# Substitutions in a minibinder against histone chaperone ASF1A

The target was histone chaperone ASF1A from Bos taurus.

Target sequence: MAKVQVNNVVVLDNPSPFYNPFQFEITFECIEDLSEDLEWKIIYVGSAESEEYDQVLDSVLVGPVPAGRHMFVFQADAPNPGLIPDADAVGVTVVLITCTYRGQEFIRVGYYVNNEYTETELRENPPVKPDFSKLQRNILASNPRVTRFHINWEDNTEKLEDAESSNPNLPSLLSTDALPSASKGWSTSENSLNVMLESHMDCM

Starting binder sequence: SREEEERIYRILRDKAFEVWREYKAENPDVKPLPYFEFGDNRIYLQLIMDSGERRVYLLWLNENGEVEVEEQ

The predicted pose of the binder on its target:
């Protein structure tokens, strides 16, 4: 049984200039005290064509994690524009929020991100070399893509053999998360979290 | 009750955001990560610095329904 439930993610300061930090308000519930830290990451997909252009914008360890409701504002600086292919700078890409426990990713929240020039001349006649200082970043906050992965929450592998309650709900079906490419994770990861997505959209 | 807990959470959360905003205004060169732990109708607000050091505040409602804030 999952010990952490992500209740809500709120996208802050959006839309914004490209260079503004990403800011996410993350609320989660922890059912029982965790013995290890949670690792949260924000990942910017520089190009949907290849995972080589993924940038980890920030990584934070959260702990100790007692049972209860937790909320934090996860902020990360904008991606390095020099690592974004020119052809992928303007238009739609993805930002991901992930959380891992004991090296195992159990949730991935993805948003489409649209980078556009707001000045009409630049929109109609975009420069060959992208001018990131003129881009507005718009995260499509009402359409998150949420993927949950079953992981081993228990600390003791020998003790897990005796724990009847943990066996029936954790078949190891995490093959899709072995691919760090955001576009692959996004396309295959719809599941039973539609109710949570509707609740998130109702925050408007 | 669950409804009462949600009411208290929202009140304390809003005050905790004020504490964070005031800290940022007084310390414009610092970008702490604000982290909120809610339990027992209280919030622990932790402002976590890049160094890993934390400023910790306890927030709760007193008997008059007013929010108390105490740095730990």
């Amino acid at each position: 049984m999952a010990k952490v439930q992500v209740n809500n993610v709120v996208v802050l300061d959006n839309p914004s200039p490209f260079y503004n930090p990403f800011q996410f308000e993350i609320t989660f519930e922890c059912i029982e005290d965790l013995s290890e830290d949670l690792e949260w990451k924000i990942i910017y997909v520089g190009s949907a064509e290849s995972e080589e252009y993924d940038q980890v914008l920030d990584s934070v360890l959260v702990g100790p994690v007692p049972a209860g409701r937790h909320m934090f504002v996860f902020q990360a600086d904008a991606p390095n524009p020099g690592l974004i292919p020119d052809a992928d700078a303007v238009g739609v890409t993805v930002v991901l929020i992930t959380c891992t426990y004991r090296g195992q990713e159990f949730i991935r929240v993805g948003y489409y991100v649209n980078n556009e020039y707001t000045e009409t001349e630049l929109r109609e006649n975009p420069p060959v070399k992208p001018d990131f200082s003129k881009l507005q970043r718009n995260i499509l906050a009402s359409n998150p893509r949420v993927t949950r992965f079953h992981i081993n929450w228990e600390d003791n592998t020998e003790k897990l053999e005796d724990a009847e309650s943990s066996n029936p709900n954790l078949p190891s079906l995490l093959s899709t998360d072995a691919l760090p490419s955001a576009s692959k994770g996004w396309s295959t990861s719809e599941n039973s979290l539609n109710v949570m997505l509707e609740s998130h959209m109702d925050c408007m | 009750s669950r409804e009462e807990e949600e009411r208290i959470y929202r009140i304390l959360r809003d005050k905790a955001f004020e504490v964070w905003r005031e800290y940022k205004a007084e310390n414009p060169d610092v970008k702490p990560l604000p982290y909120f732990e809610f339990g027992d109708n209280r919030i622990y607000l932790q402002l976590i610095m890049d160094s890993g050091e934390r400023r910790v505040y306890l927030l709760w409602l007193n008997e008059n329904g007013e929010v108390e804030v105490e740095e730990q």

All structures and effects on binding here were computed, not measured, and may be mistaken.

## 1. Positions 36 and 43

The first variant changed F to M at position 36 and I to V at position 43, and predicted affinity rose sharply. On the binder's first strand, M36 kept the backbone hydrogen bond and side-chain contact that F36 had made with target M71. Position 43, on the second strand, made no lasting target contact either way.

Flexible methionine may have fitted better than a rigid ring, or valine may have suited the binder's fold, but neither was tested alone. Both were carried forward.

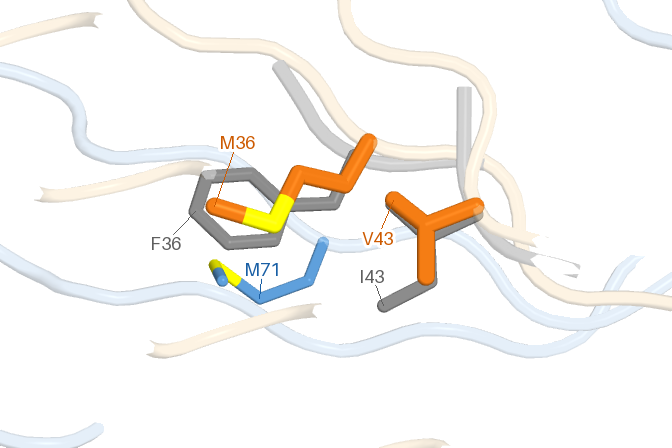
F to M at position 36 and I to V at position 43, with target M71; old side chains are gray, new ones orange and target residues blue. Only one of the repeated predictions is pictured each time, with dashes for its possible hydrogen bonds; some don't hold up in repeat predictions, and the text doesn't count them.

## 2. Positions 35 and 36

Y to L at position 35, together with M to W at position 36, was predicted to diminish binding greatly. Binder Y35 had rested against target V62, H70 and F72 and hydrogen-bonded to H70. The variant could not be placed reliably, so its contacts were unknown. Leucine lacks tyrosine's ring and hydroxyl, and tryptophan may have crowded target M71. Neither was kept.

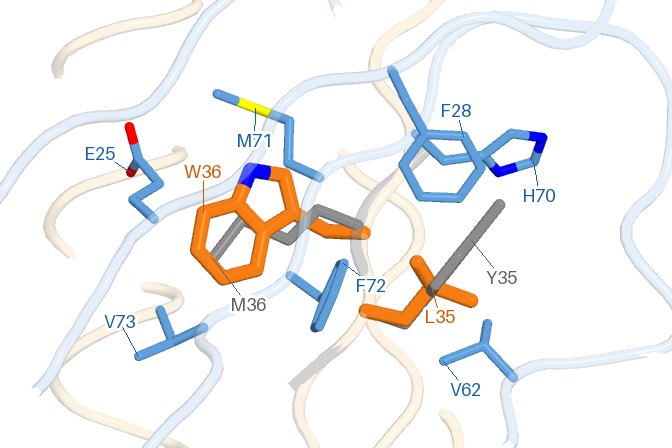
Y to L at position 35 and M to W at position 36 near target V62, H70, M71 and F72, with the old binder overlaid on the new pose.

## 3. Position 14

With D to E at position 14, the design was much less likely to bind, by the model. Neither residue at this helix position touched the target steadily, yet the binder shifted. Its R13 moved from target M71 to E25, its E37 left target P66, and its R54 lost a hydrogen bond to the backbone of target G63. The contacts did not explain why one extra methylene should move the binder. D14 stayed.

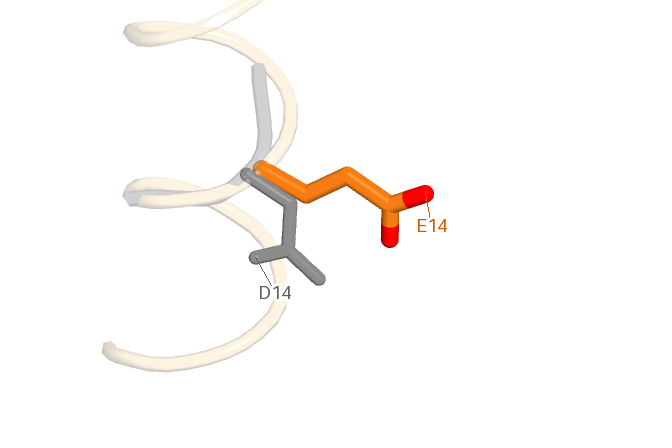
D to E at position 14, with the old binder overlaid on the new pose and no target residue close enough to draw.

## 4. Positions 35 and 37

Next came Y to L at position 35 with E to L at position 37, and predicted affinity fell steeply. Binder E37 had lain against target P66 and H70, beside the patch covered by Y35. Again, no trustworthy bound arrangement emerged. Sharing L35 with variant 2 made the missing tyrosine a likely cause, though not an isolated one. Both substitutions were dropped.

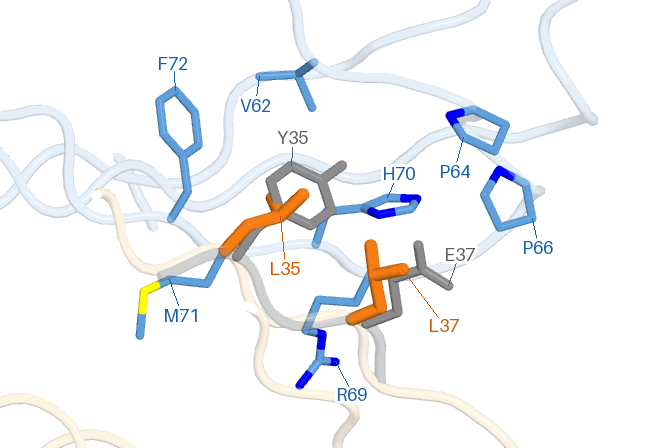
Y to L at position 35 and E to L at position 37, with target V62, P66, H70 and F72.

## 5. Positions 10 and 37

R to A at position 10 plus E to T at position 37 was expected to enhance affinity slightly. Helix position 10 had no stable target contact before or after. T37 gave up target P66 but stayed against H70 and added a hydrogen bond to it. Elsewhere, binder R13 formed a salt bridge with target E25, while binder Y35 reached target G63 and hydrogen-bonded to the backbone of P64.

Threonine favors strands and holds a hydroxyl close to the backbone, which plausibly suited H70, although A10 may also have contributed. This became the best design so far.

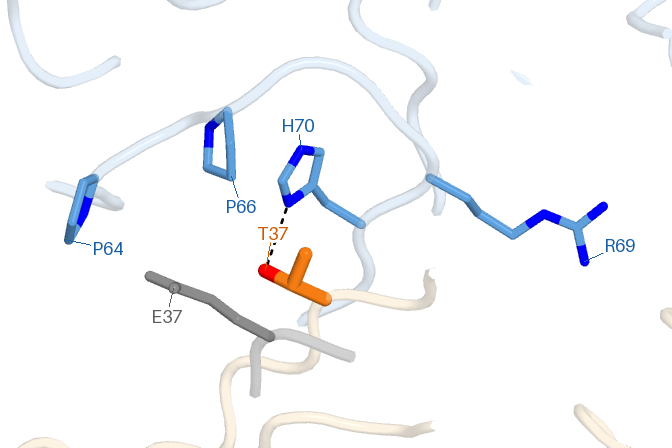
E to T at position 37, with target P64, P66, R69 and H70.

## 6. Position 37

Changing T to Q at position 37 left predicted affinity about level. Glutamine touched target P66 and H70 without threonine's hydrogen bond. Among other adjustments, binder Y35 lost target G63 and P64 but gained F28, and binder F38 gained target M71. These gains and losses may have cancelled out. T37 was retained.

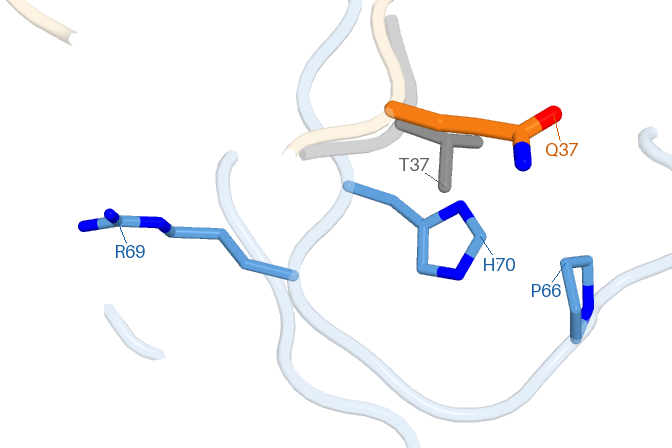
T to Q at position 37, with target P66, R69 and H70.

## 7. Positions 20 and 54

The pairing of W to L at position 20 and R to H at position 54 was expected to reduce affinity. W20, on the helix, had leaned on target V73, and R54, on the third strand, had hydrogen-bonded to the backbone of target G63. Neither replacement held a target contact, perhaps for lack of reach. The binder shifted, its L33 leaving target V60 and F72 while its T37 met target A178 and L179. The variant was set aside.

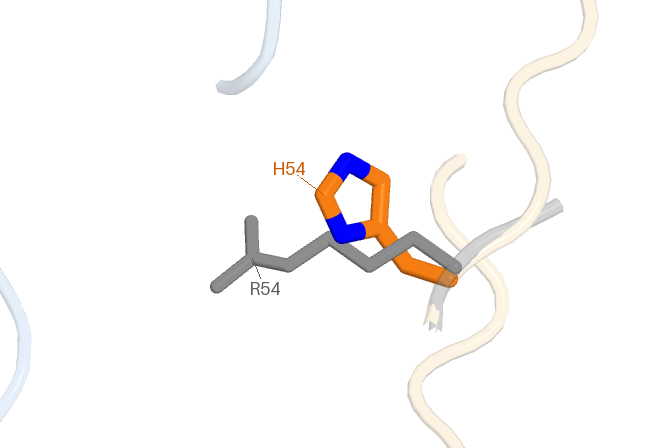
R to H at position 54, with the old binder overlaid on the new pose and no target residue near enough to show.

## 8. Position 38

On its own, F to S at position 38 was predicted to diminish binding severely. Serine preserved the backbone hydrogen bond to target R69 but lost the ring's contact with that residue. Further along the strand, binder Y35 lost target G63 and P64, and binder L33 lost target V60.

An aromatic ring can lie along arginine's long side chain and flat charged group. The result suggested that backbone pairing needed such support at this end of the strand. F38 remained.

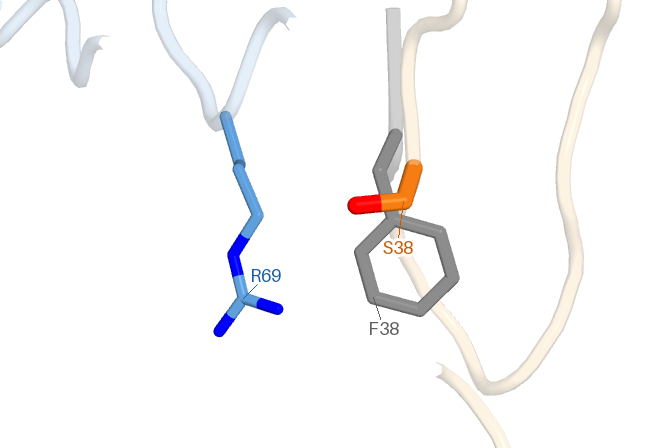
F to S at position 38, with target R69.

## 9. Positions 13 and 17

This variant carried R to F at position 13 and F to Y at position 17, both on the helix, and predicted affinity fell a long way. F13 still touched target M71 but could not form arginine's salt bridge with target E25. Y17 stayed against target M71 and V73 and gained a hydrogen bond to E25.

The lost charge, a rigid ring at 13 or the cost of partly burying a hydroxyl could each have outweighed that new bond. Neither substitution was adopted.

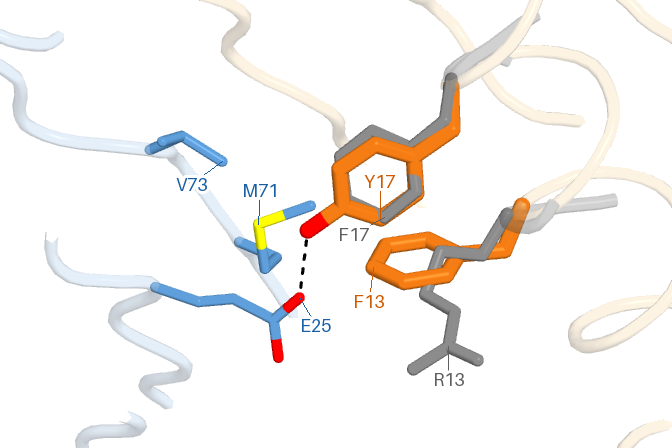
R to F at position 13 and F to Y at position 17, with target E25, M71 and V73.

## 10. Position 56

V to R at position 56 made the design slightly more likely to bind, by the model. Neither side chain at this third-strand position engaged the target steadily, so the contacts offered no explanation. An effect on surface charge or the binder's own sheet was possible. R56 joined the best design so far.

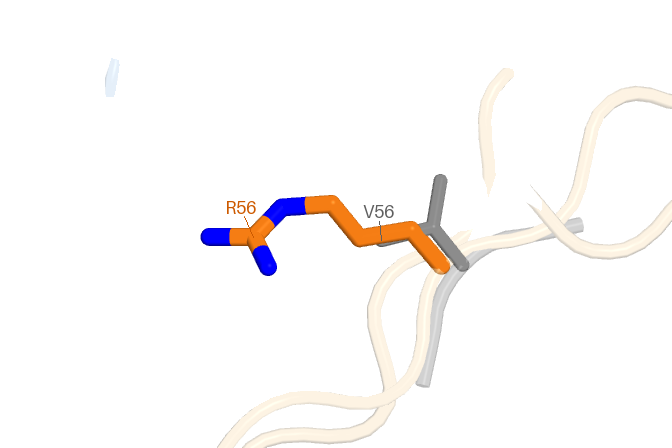
V to R at position 56, with no target residue close enough to draw.

## 11. Position 13

After R to L at position 13, predicted binding was essentially unchanged. Leucine took over the contact with target M71, although binder F17 lost its own contact there. In the best design so far, R13 no longer showed the salt bridge to target E25, so it may have served mainly as an aliphatic surface, which leucine could also supply. R13 was kept.

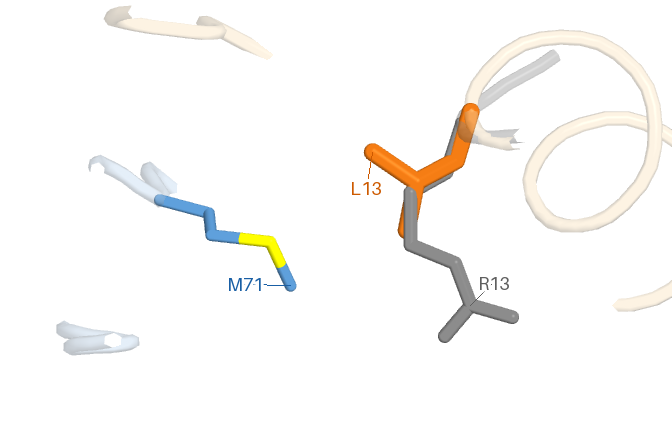
R to L at position 13, with target M71.

## 12. Positions 35 and 36

Combining Y to T at position 35 with M to S at position 36 was expected to reduce affinity greatly. Y35 had covered target V62, G63, H70 and F72 and hydrogen-bonded to H70 and the P64 backbone, whereas T35 reached only F72. S36 held the backbone hydrogen bond to target M71 but no longer nestled against it.

As in variant 8, a small polar residue seemed able to preserve strand pairing while leaving the target's side chains uncovered. The pair was discarded.

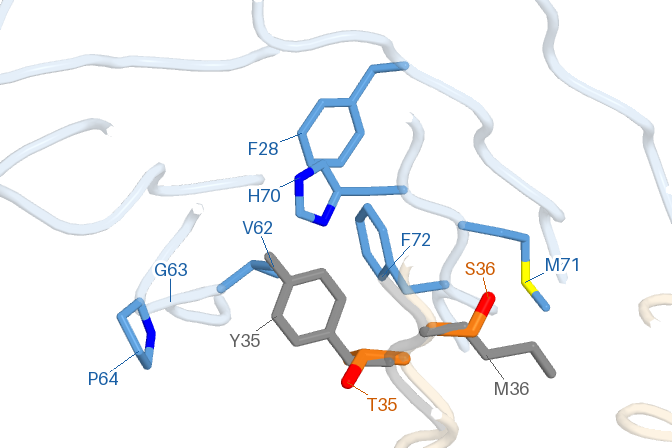
Y to T at position 35 and M to S at position 36, with target V62, G63, P64, H70, M71 and F72.

## 13. Positions 17 and 36

With F to W at position 17 and M to F at position 36, the model judged binding far less likely. Binder F17 and M36 had both touched target M71, and the variant had no dependable placement. Enlarging both may have overfilled that space. F36 had been compatible with a bound structure in the starting design, so it was not clearly responsible alone. F17 and M36 stayed.

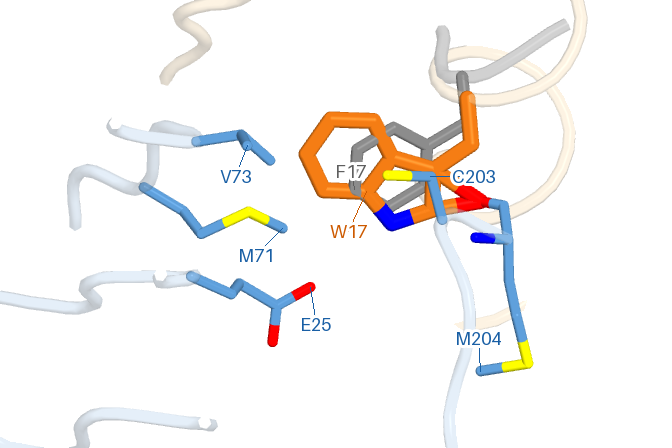
F to W at position 17, with target E25, M71 and V73.

## 14. Positions 38 and 46

F to Q at position 38 came with Q to N at position 46, and predicted affinity dropped sharply. Q38 still lay against target R69 but lost the backbone hydrogen bond to it. On the second strand, Q46 had only grazed target G63 and P64, and the shorter N46 made no steady contact.

Binder L33 and Y35 lost the same contacts as in variant 8, which pointed toward the missing F38 ring without excluding an effect of N46. Neither was carried forward.

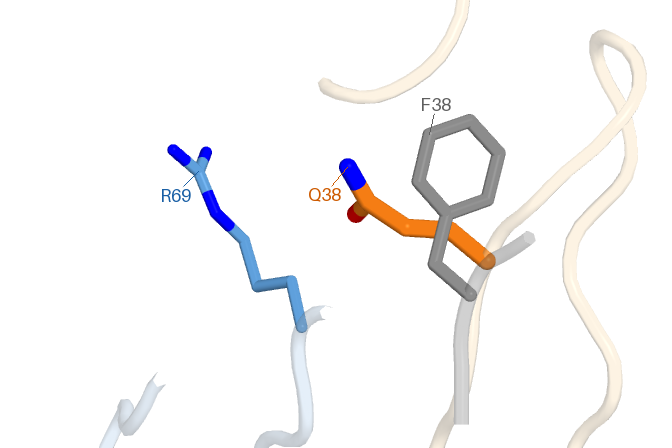
F to Q at position 38, with target R69.

## 15. Positions 17 and 67

Together, F to L at position 17 and V to A at position 67 made little difference to expected affinity. L17 kept its contact with target M71 but no longer reached V73, while position 67, on the fourth strand, had no lasting target contact in either form. A smaller hydrophobic residue thus appeared tolerable at 17, at least in this pairing. The best design so far was unchanged.

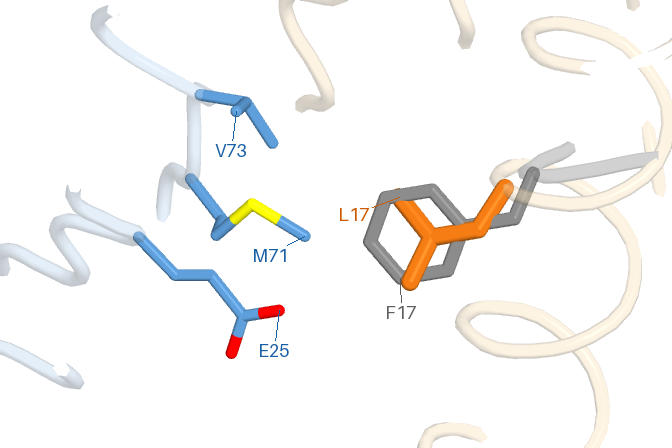
F to L at position 17, with target E25, M71 and V73.

## 16. Positions 9 and 31

Y to Q at position 9 and K to R at position 31 were predicted to leave binding much as it was. On the helix, Q9 merely brushed target R69, where Y9 had rested against it, and binder E6 lost its salt bridge to R69. In the loop, R31 preserved lysine's salt bridge with target D77. The helix's contacts with R69 therefore seemed less important than those of binder F38. Neither substitution was taken up.

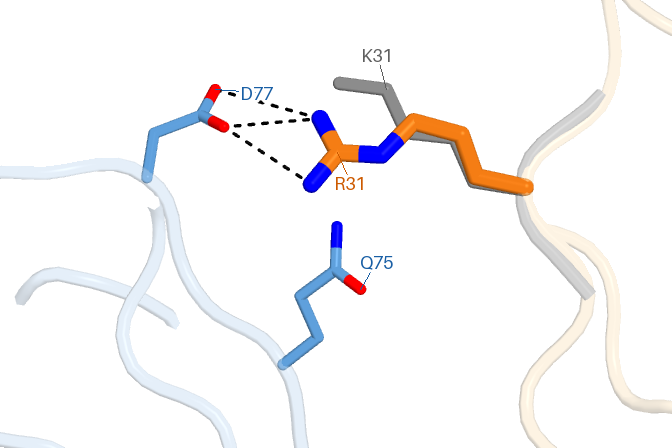
K to R at position 31, with target Q75 and D77.

## The resulting design and what the predictions favored

The best design overall was variant 10, with predicted affinity far above that of the start and a confidently modelled interface. It carried R to A at position 10, F to M at position 36, E to T at position 37, I to V at position 43 and V to R at position 56.

Final binder sequence: SREEEERIYAILRDKAFEVWREYKAENPDVKPLPYMTFGDNRVYLQLIMDSGERRRYLLWLNENGEVEVEEQ

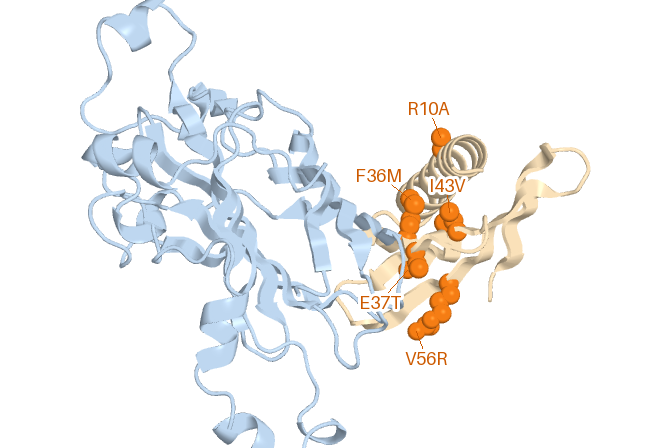
The whole final complex, with the target pale blue, the binder pale orange and side chains that differ from the start as orange spheres.

The predictions favored a binder strand, residues 33 to 38, paired through its backbone with target R69, M71 and V73 and covering the neighboring side chains. The clearest single case was aromatic F38 against target R69. Paired substitutions also supported tyrosine at 35, for its ring and hydroxyl around target V62, H70 and F72, and flexible methionine at 36 against target M71. Position 37 accepted polar threonine or glutamine beside target H70.

On the helix, the predictions favored nonpolar surface against target M71 and V73: arginine or leucine at 13, phenylalanine or leucine at 17, and probably tryptophan at 20, which was only tested alongside the loss of R54. Either lysine or arginine at 31 could pair with target D77.

The predictions argued against small polar residues at 35, 36 and 38, and against enlarging 17 and 36 together. They also favored keeping D14, where even a conservative substitution with no steady target contact sharply lowered expected affinity.